The target is an HTH asnC-type domain-containing protein from Bacillales.

Target sequence: MKIDDIDHLILQQLQVDARVSMRELAKKVNLSAPSVTERVKRLESAGIIEEYTIKLNKKKLGLPVACIVELTIKNGQYPRFQQFIAEYPYAEFCYRIAGQACYVLKLQLPDLSMLESFINDVMPLATTVSHVVLSEVKIKNILPSEQR

Starting nanobody sequence: QVQLQESGGGLVQAGGSLRLSCTTSGFTDSIYAMSWFRQAPGEEREFVGAIILITETLYYADSVKGRFTISRDNAKNTFYLQMNSLKTEDTAVYYCAAGEVGYSGYFTPETMDYWGQGTQVTVSS

The two are predicted to dock like this:
Amino acid sequence: MKIDDIDHLILQQLQVDARVSMRELAKKVNLSAPSVTERVKRLESAGIIEEYTIKLNKKKLGLPVACIVELTIKNGQYPRFQQFIAEYPYAEFCYRIAGQACYVLKLQLPDLSMLESFINDVMPLATTVSHVVLSEVKIKNILPSEQR
Amino acid sequence: QVQLQESGGGLVQAGGSLRLSCTTSGFTDSIYAMSWFRQAPGEEREFVGAIILITETLYYADSVKGRFTISRDNAKNTFYLQMNSLKTEDTAVYYCAAGEVGYSGYFTPETMDYWGQGTQVTVSS
């Protein structure tokens, strides 16, 4: 499926404000509201727009401690770890990676004692290297313009 | 519906052994840990030991380490506490309990979501 310059602009606008009406989006891209609605539906049907969701301020929700954890599986215990981490409520992401570690994951926790509990809870399956996050560098995270 | 039922309690002489069973039913994927607690007369419930279901990580109170062993039989939906080298201070009502997803590694009565009815263990001198 091919994405044109108007599709790119639509995606960029939705990344800034996903609650924008089709009418307002149409004004921003110089199309009719029906034309924009058709393009958005096409992007959703093609799976280019995967979901609409919200970003939470987890500090204000009682989860101020962020940790990046590099995890190395013991004795081929990949399926058990995958099952465990899929249901772990404080995991924000978990990626299988190439390199020295098997996974990199992010935890968002109420305190450091919960990090210790996580390490102990997974110890039969994996060793870990934990990196407590001190601060976050904010990034724009908007779809780049088409490469030329 | 989550249900827990203990069995296997009884009278045993000091130095003896006893195995408690906790039959489980109605568990969902939200159950994170299973634990044993005990309560002597006039005392609060105290932690004995626990297992994290998926990782099988085991935890024991210092007072029972080396004497008690937690295990389970998934085919029978049964959770066990093997108690060896029993002492008179082990006399208590023993409860099995289950905690849901989001449970921390701190095992207290307040962090457990479901409880069995309890089984009496009496250790005589």
């Amino acid at each position: 499926m091919k994405i044109d310059d108007i599709d790119h602009l639509i995606l960029q606008q939705l990344q800034v404000d996903a609650r924008v009406s089709m009418r307002e989006l149409a004004k921003k891209v110089n199309l009719s509201a029906p034309s924009v609605t058709e393009r958005v539906k096409r992007l959703e049907s093609a799976g280019i727009i995967e979901e609409y969701t919200i970003k939470l301020n987890k500090k204000k929700l009682g989860l101020p401690v962020a940790c990046i954890v590099e995890l190395t599986i013991k004795n081929g215990q990949y399926p058990r770890f995958q099952q465990f981490i899929a249901e772990y409520p404080y995991a924000e992401f978990c990626y299988r990676i190439a390199g020295q570690a098997c996974y990199v994951l992010k935890l968002q926790l109420p305190d450091l004692s919960m990090l210790e509990s996580f390490i102990n809870d997974v110890m039969p399956l994996a060793t870990t290297v934990s990196h407590v996050v001190l601060s976050e560098v904010k990034i724009k995270n908007i779809l780049p313009s088409e490469q030329r | 519906q989550v249900q827990l039922q203990e069995s296997g309690g009884g009278l045993v002489q000091a130095g003896g052994s006893l195995r408690l069973s906790c039959t489980t039913s109605g568990f969902t994927d939200s159950i994170y840990a299973m634990s044993w607690f005990r309560q002597a007369p006039g005392e609060e419930r105290e932690f004995v030991g626990a297992i994290i279901l998926i990782t099988e990580t085991l935890y024991y109170a210092d007072s029972v380490k080396g004497r008690f062993t937690i295990s389970r039989d998934n085919a029978k939906n049964t959770f066990y506490l093997q108690m060896n080298s029993l002492k008179t201070e082990d006399t208590a009502v023993y409860y099995c309990a289950a905690g849901e997803v989001g449970y921390s590694g701190y095992f207290t009565p307040e962090t457990m979501d479901y409880w069995g009815q309890g089984t009496q263990v009496t250790v005589s001198s």

All structures and binding outcomes here are predictions from a modelled interface, not measurements.

## Design 1: T57S

Binder T57, in CDR2, lies against target D121 and P124 and hydrogen-bonds to the D121 backbone. How does predicted affinity change with T57S?

Result: It falls, and the starting design remains the running best. The variant has no reliable pose. Serine keeps the hydroxyl but lacks threonine's methyl group, which suggests that nonpolar contact matters here.

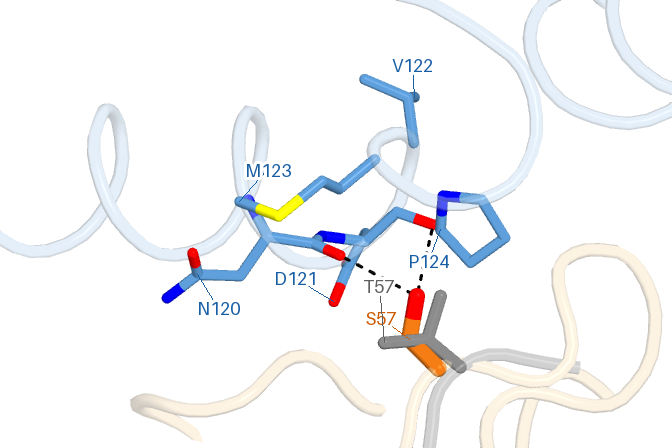
T57S near target D121 and P124, with the old side chain gray, the new one orange and target residues blue. Each close-up shows one of several predicted models, with close polar atoms joined by dashes; the description keeps to bonds found in a majority of the models.

## Design 2: S30R, V101P, G105S

Binder S30, in CDR1, makes no steady contact, while V101 and G105, in CDR3, graze target P89 and S117 respectively. Is binding preserved with S30R, V101P and G105S?

Result: No, predicted binding is reduced, and the pose is uncertain. The old residues hardly engage the target, so their contacts do not explain the loss.

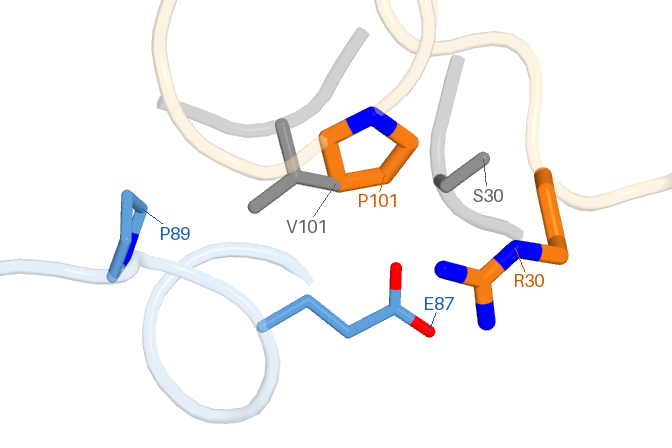
V101P and S30R, with target E87 and P89.

## Design 3: I52N, Y59H, G102Y

In the binder's CDR2, I52 rests on target D121, and Y59 hydrogen-bonds to D121 while touching target N120. G102, in CDR3, has no steady partner. Can I52N, Y59H and G102Y be regarded as beneficial?

Result: No, together they are predicted to be detrimental. No dependable pose emerges. Disturbing two contacts with D121 is a plausible cause, though the glycine swap may also contribute.

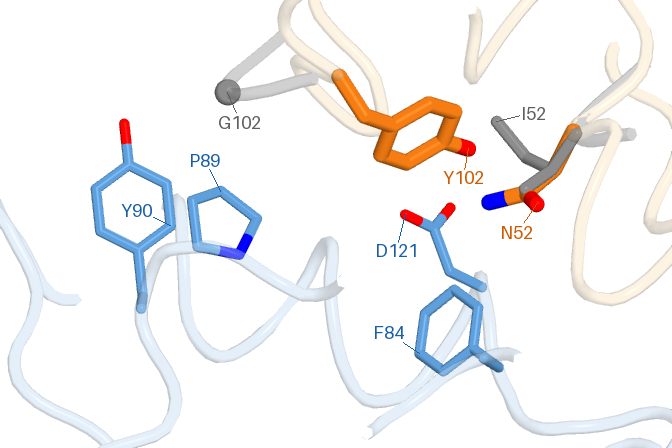
G102Y and I52N laid onto the earlier pose, near target F84, P89, Y90 and D121.

## Design 4: G102D

Binder G102 has no side chain and no consistent contact with the target. What does G102D alone do to predicted affinity?

Result: Predicted affinity falls, and the binder cannot be placed with confidence. The loop may need glycine's flexibility or small size.

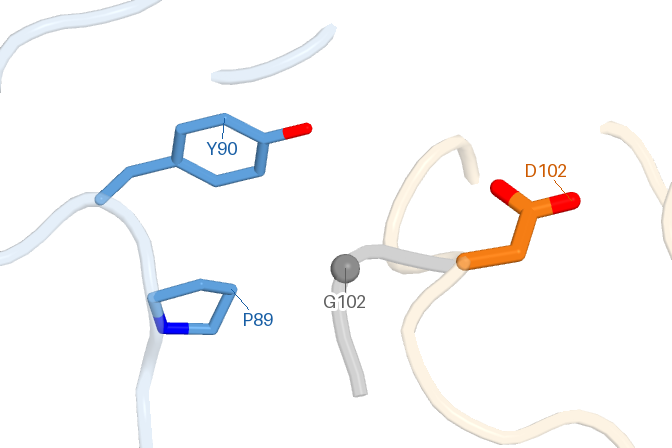
G102D laid onto the earlier pose, beside target P89 and Y90.

## Design 5: Y32W, Y59G, Y106N

Binder Y32, in CDR1, sits against target F84 and Y88. Both it and binder Y59 hydrogen-bond to target D121, while Y106, in CDR3, bonds to target S113. Does binding hold up under Y32W, Y59G and Y106N?

Result: No, modelled binding weakens, with no settled pose. All three tyrosine hydroxyls disappear, which may cost hydrogen bonds, but no single swap can be blamed.

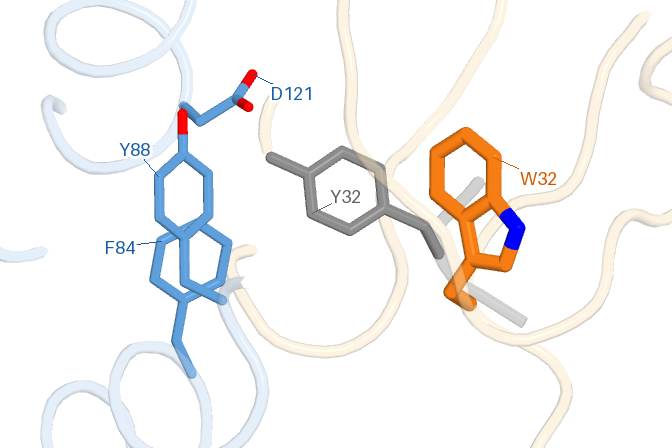
Y32W, with target F84, Y88 and D121.

## Design 6: Y106E

Binder Y106 leans on target S113 as well as hydrogen-bonding to it. Does Y106E help the binder engage the target?

Result: No, it is predicted to hurt, and the new contacts are uncertain. Glutamate can accept hydrogen bonds, but it is probably a poor substitute for the ring's broad, uncharged surface.

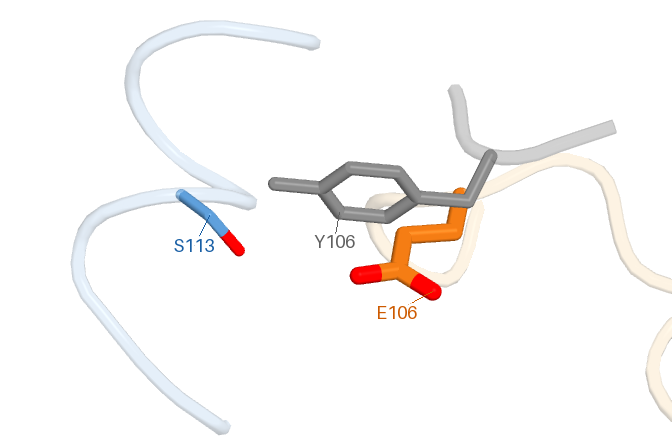
Y106E beside target S113.

## Design 7: I54Y, E56Q, T57W

In the binder's CDR2, I54 touches target Q83 and F84, E56 forms a salt bridge with target R80, and T57 meets target D121 and P124. How does predicted affinity respond to I54Y, E56Q and T57W?

Result: It drops, and no trustworthy pose is found. Glutamine lacks the charge for the salt bridge, and two large rings may crowd the target's helices.

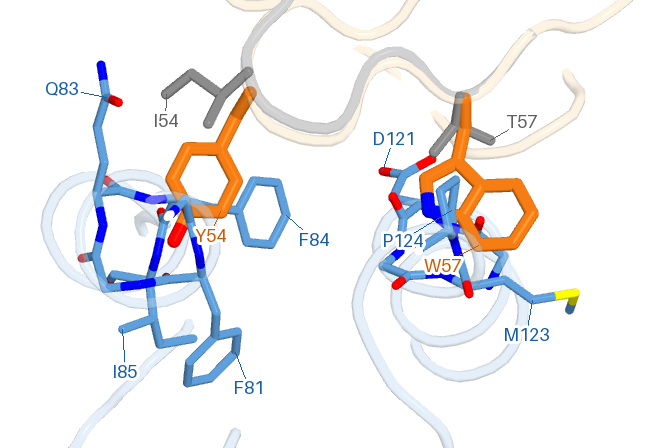
T57W and I54Y laid onto the earlier pose, near target R80, Q83, F84, D121 and P124.

## Design 8: T57A

Binder T57 has a hydroxyl that bonds to the backbone of target D121, next to P124. Is binding preserved when T57A removes it?

Result: Preserved and improved, by prediction, so this becomes the running best. A57 still touches D121 and P124, without the hydrogen bond. Since serine fares worse than threonine, the site seems to prefer a side chain that is both small and nonpolar. Elsewhere, binder D29 no longer sits near the like-charged target E87, which may help. Binder Y32 loses contact with target Y88, and binder Y106 loses its bond to target S113.

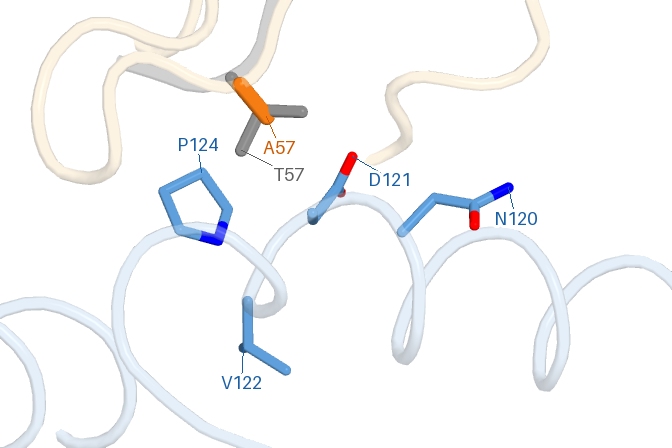
T57A, with target N120, D121 and P124.

## Design 9: Y32L, I54M, G105N

With A57 in place, binder Y32 touches target F84 and bonds to D121, binder I54 meets target Q83 and F84, and binder G105 brushes target S117. What happens to predicted affinity with Y32L, I54M and G105N?

Result: It falls sharply, leaving no reliable pose. Leucine cannot replace the tyrosine's hydrogen bond, and reshaping two neighbours of F84 may spoil the fit.

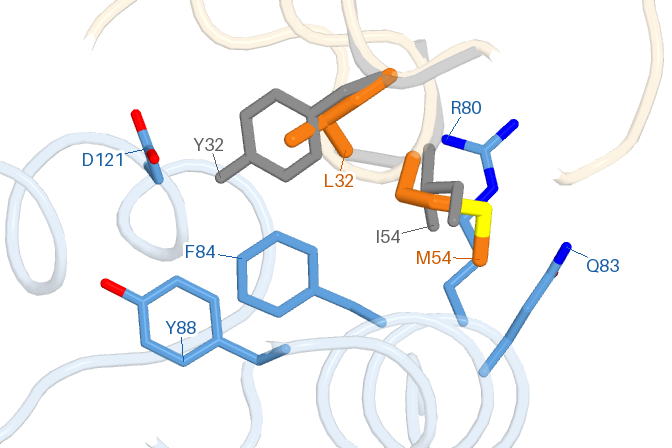
I54M and Y32L laid onto the earlier pose, near target Q83, F84, Y88 and D121.

## Design 10: I54L, G105F

Binder I54 lies on target Q83 and F84, while binder G105 only just reaches target S117. Is binding maintained with I54L and G105F?

Result: No, predicted binding is greatly reduced, and the pose is unresolved. Leucine branches differently, and phenylalanine adds considerable bulk. Designs 2 and 9 also lose ground when G105 is replaced, hinting that glycine suits the loop, but none isolates that swap.

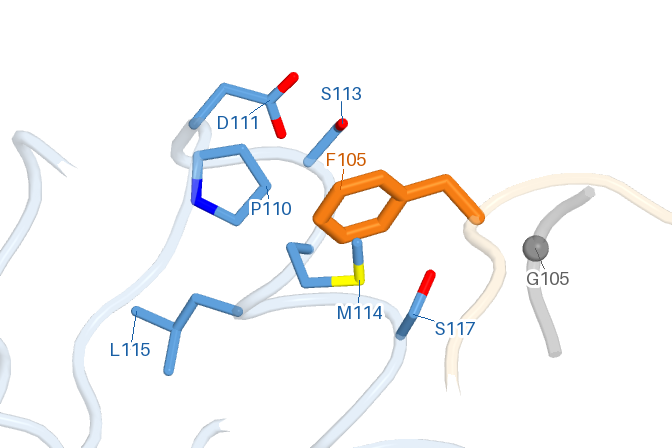
G105F laid onto the earlier pose, near target S113, M114 and S117.

## Design 11: T55S, A57S, S104A

Binder T55 nestles among target F84, D121 and L125 and bonds to the D121 backbone. Binder A57 touches target D121 and P124, and binder S104 hydrogen-bonds to D121. Can T55S, A57S and S104A be counted as beneficial?

Result: No, they are predicted to be highly detrimental. There is no dependable pose, but all three alter the surroundings of D121. A lost methyl at 55, added polarity at 57 and a lost hydroxyl at 104 could each matter.

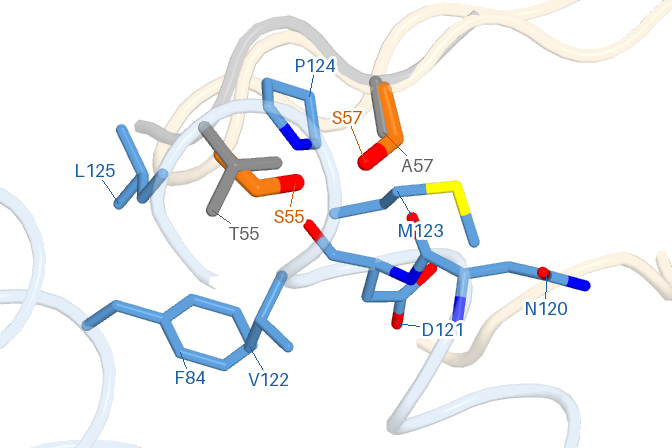
T55S and A57S laid onto the earlier pose, near target F84, D121, P124 and L125.

## Design 12: Y32K, I52V, Y103F

Binder Y32 contacts target F84 and D121, binder I52 rests on D121, and Y103, in CDR3, has no steady partner. How does predicted affinity change with Y32K, I52V and Y103F?

Result: It rises, and all three swaps enter the running best. K32 forms a salt bridge with target E87, and F103 settles against target F84, Y88, P89 and Y90, while V52 only skims F84 and D121. Binder I54 also reaches target R80, and binder S104 gains hydrogen bonds to target S117 and, through its own backbone, to D121. The charge pair and a nonpolar ring in an aromatic patch are likely contributors, though their effects cannot be separated.

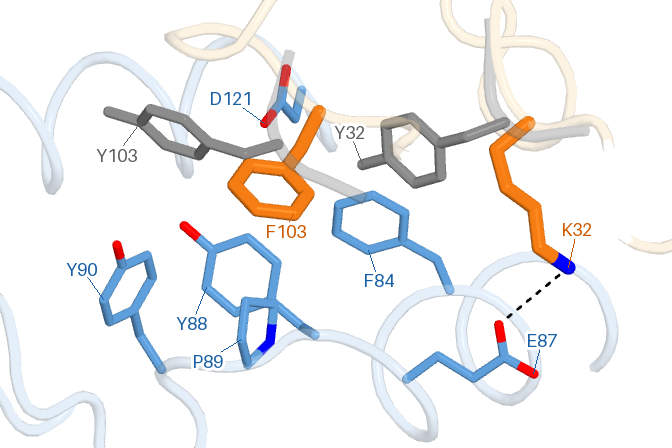
Y103F and Y32K, with the old binder laid onto the new pose, near target F84, E87, Y88, P89 and Y90.

## Design 13: K32R, V52I

Binder K32 pairs with target E87, and binder V52 makes only glancing contact with target F84 and D121. Is binding preserved with K32R and V52I?

Result: Yes, and predicted binding improves, making this the running best. R32 keeps the salt bridge, and the restored I52 sits against D121 again. Arginine's broader charged group, isoleucine's extra carbon, or both may account for the gain.

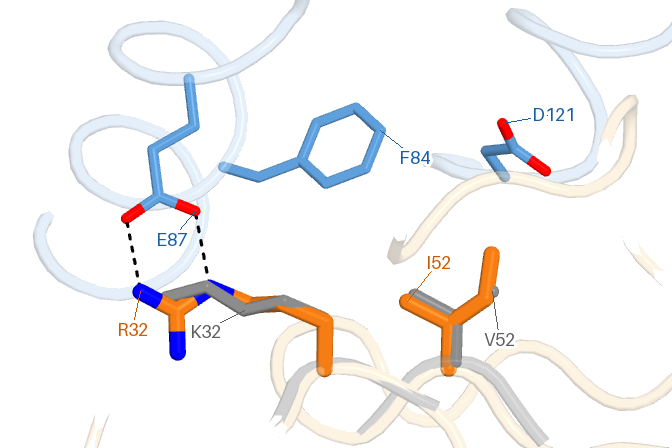
V52I and K32R, with target F84, E87 and D121.

## Design 14: R32N

Binder R32 holds a salt bridge with target E87. Is R32N beneficial for engaging the target?

Result: No, it is predicted to be very harmful, and the binder has no clear placement. Asparagine is shorter and neutral, so this lone swap supports the value of a long, positive side chain reaching E87.

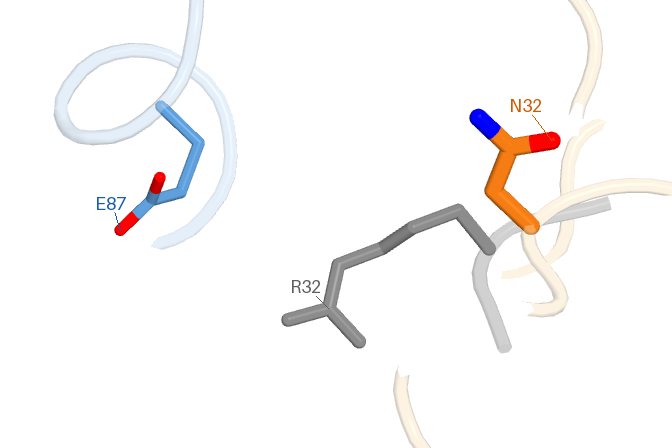
R32N beside target E87.

## Design 15: G102L

In the running best, binder G102 lightly brushes target F84. What is the effect of G102L on predicted affinity?

Result: It falls steeply. L102 grazes target E87 and P89, while neighbouring binder F103 loses its contact with F84. A side chain here may shift the loop, a reading consistent with the earlier losses involving aspartate and tyrosine.

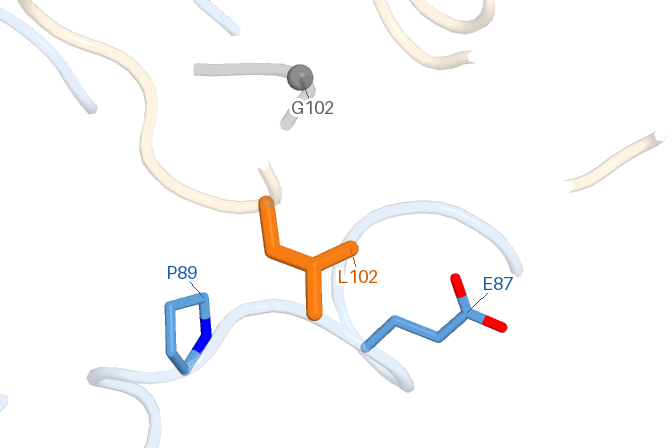
G102L, with the old binder laid onto the new pose, near target E87 and P89.

## Design 16: I54T, T55D, F103R

Binder I54, T55 and F103 all meet target F84. I54 also touches target R80 and Q83, T55 target D121 and L125, and F103 target Y88 and P89. Is binding retained with I54T, T55D and F103R?

Result: No, expected binding is far weaker, with no convincing pose. Polar and charged groups probably suit the F84 ring poorly, and D55 may repel D121.

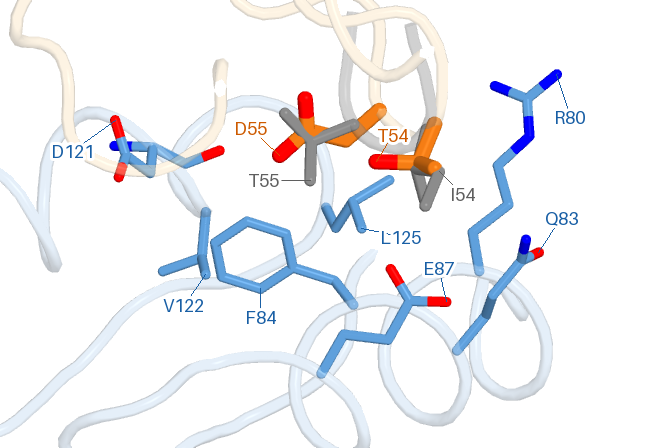
T55D and I54T laid onto the earlier pose, near target R80, Q83, F84, D121 and L125.

## Design 17: A57V

Binder A57 fits against target D121 and P124. Can A57V be regarded as beneficial?

Result: No, it is predicted to be strongly detrimental. V57 touches the same residues, and binder E56 gains packing against target R80, so the contacts do not explain the loss. Valine branches like threonine, and both may be too bulky to fit as well as alanine.

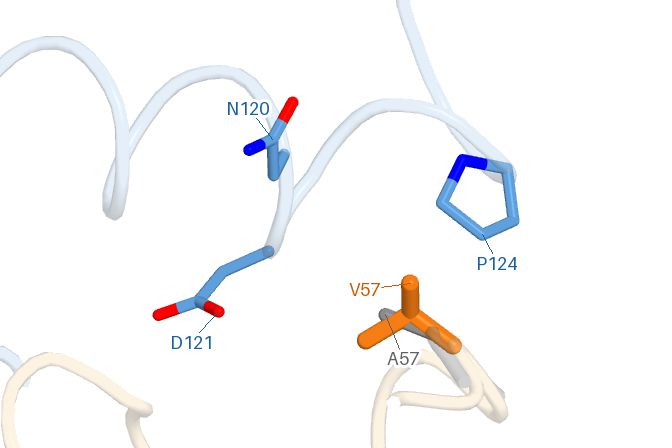
A57V, with target N120, D121 and P124.

## Design 18: I52R, S104N

Binder I52 rests on target D121, which binder S104 hydrogen-bonds through both side chain and backbone. How does predicted affinity move with I52R and S104N?

Result: It falls, even though R52 forms a salt bridge with D121. N104 touches target Y90 instead of bonding to D121, and binder F103 leaves target F84, Y88 and P89. Binder Y59, V101 and Y106 gain contacts with target S117, E87 and P110 respectively, but these apparently fail to compensate.

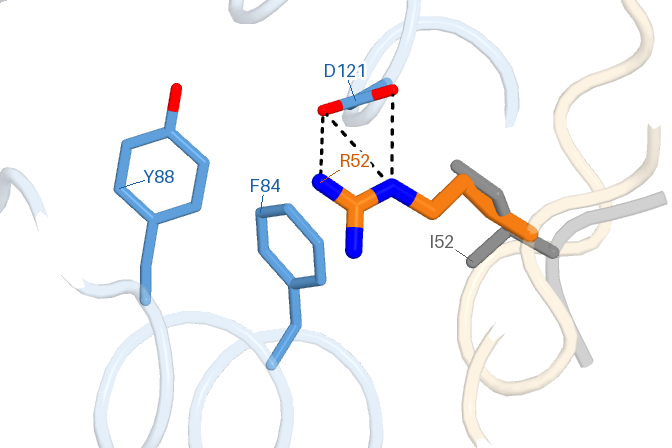
I52R, with target F84, Y88 and D121.

## Which design ranks highest?

Design 13 is the best overall, differing from the start by Y32R, T57A and Y103F. Its predicted binding is far better than the start's, and its interface is modelled with moderate confidence.

Final sequence: QVQLQESGGGLVQAGGSLRLSCTTSGFTDSIRAMSWFRQAPGEEREFVGAIILITEALYYADSVKGRFTISRDNAKNTFYLQMNSLKTEDTAVYYCAAGEVGFSGYFTPETMDYWGQGTQVTVSS

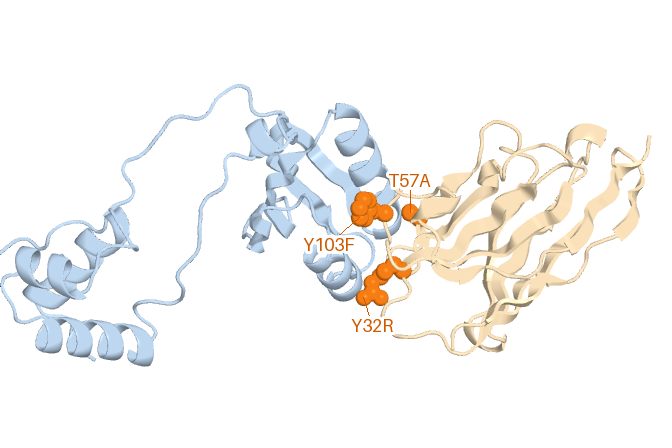
The whole final complex, with the target pale blue, the binder pale orange and the side chains from Y32R, T57A and Y103F as orange spheres.

## What does this target want from a binder?

The predictions favor a binder that surrounds two helical target residues, F84 and D121. Binder I54, T55 and F103 supply nonpolar surface around F84, with F103 extending to target Y88 and P89. D121 takes hydrogen bonds from the uncharged binder residues T55, Y59 and S104, and packing from I52 and a small, nonpolar A57. Around this core, binder R32 and E56 complement the charges of target E87 and R80, and binder Y106 hydrogen-bonds to target Y90.

Single swaps argue against serine or branched side chains at binder position 57, a short neutral residue at 32, glutamate at 106, and replacing G102. Combined swaps suggest, less firmly, keeping G105 and avoiding added polarity around target F84. The predictions also disfavor gaining a salt bridge to target D121 at the expense of existing hydrogen bonds and aromatic packing.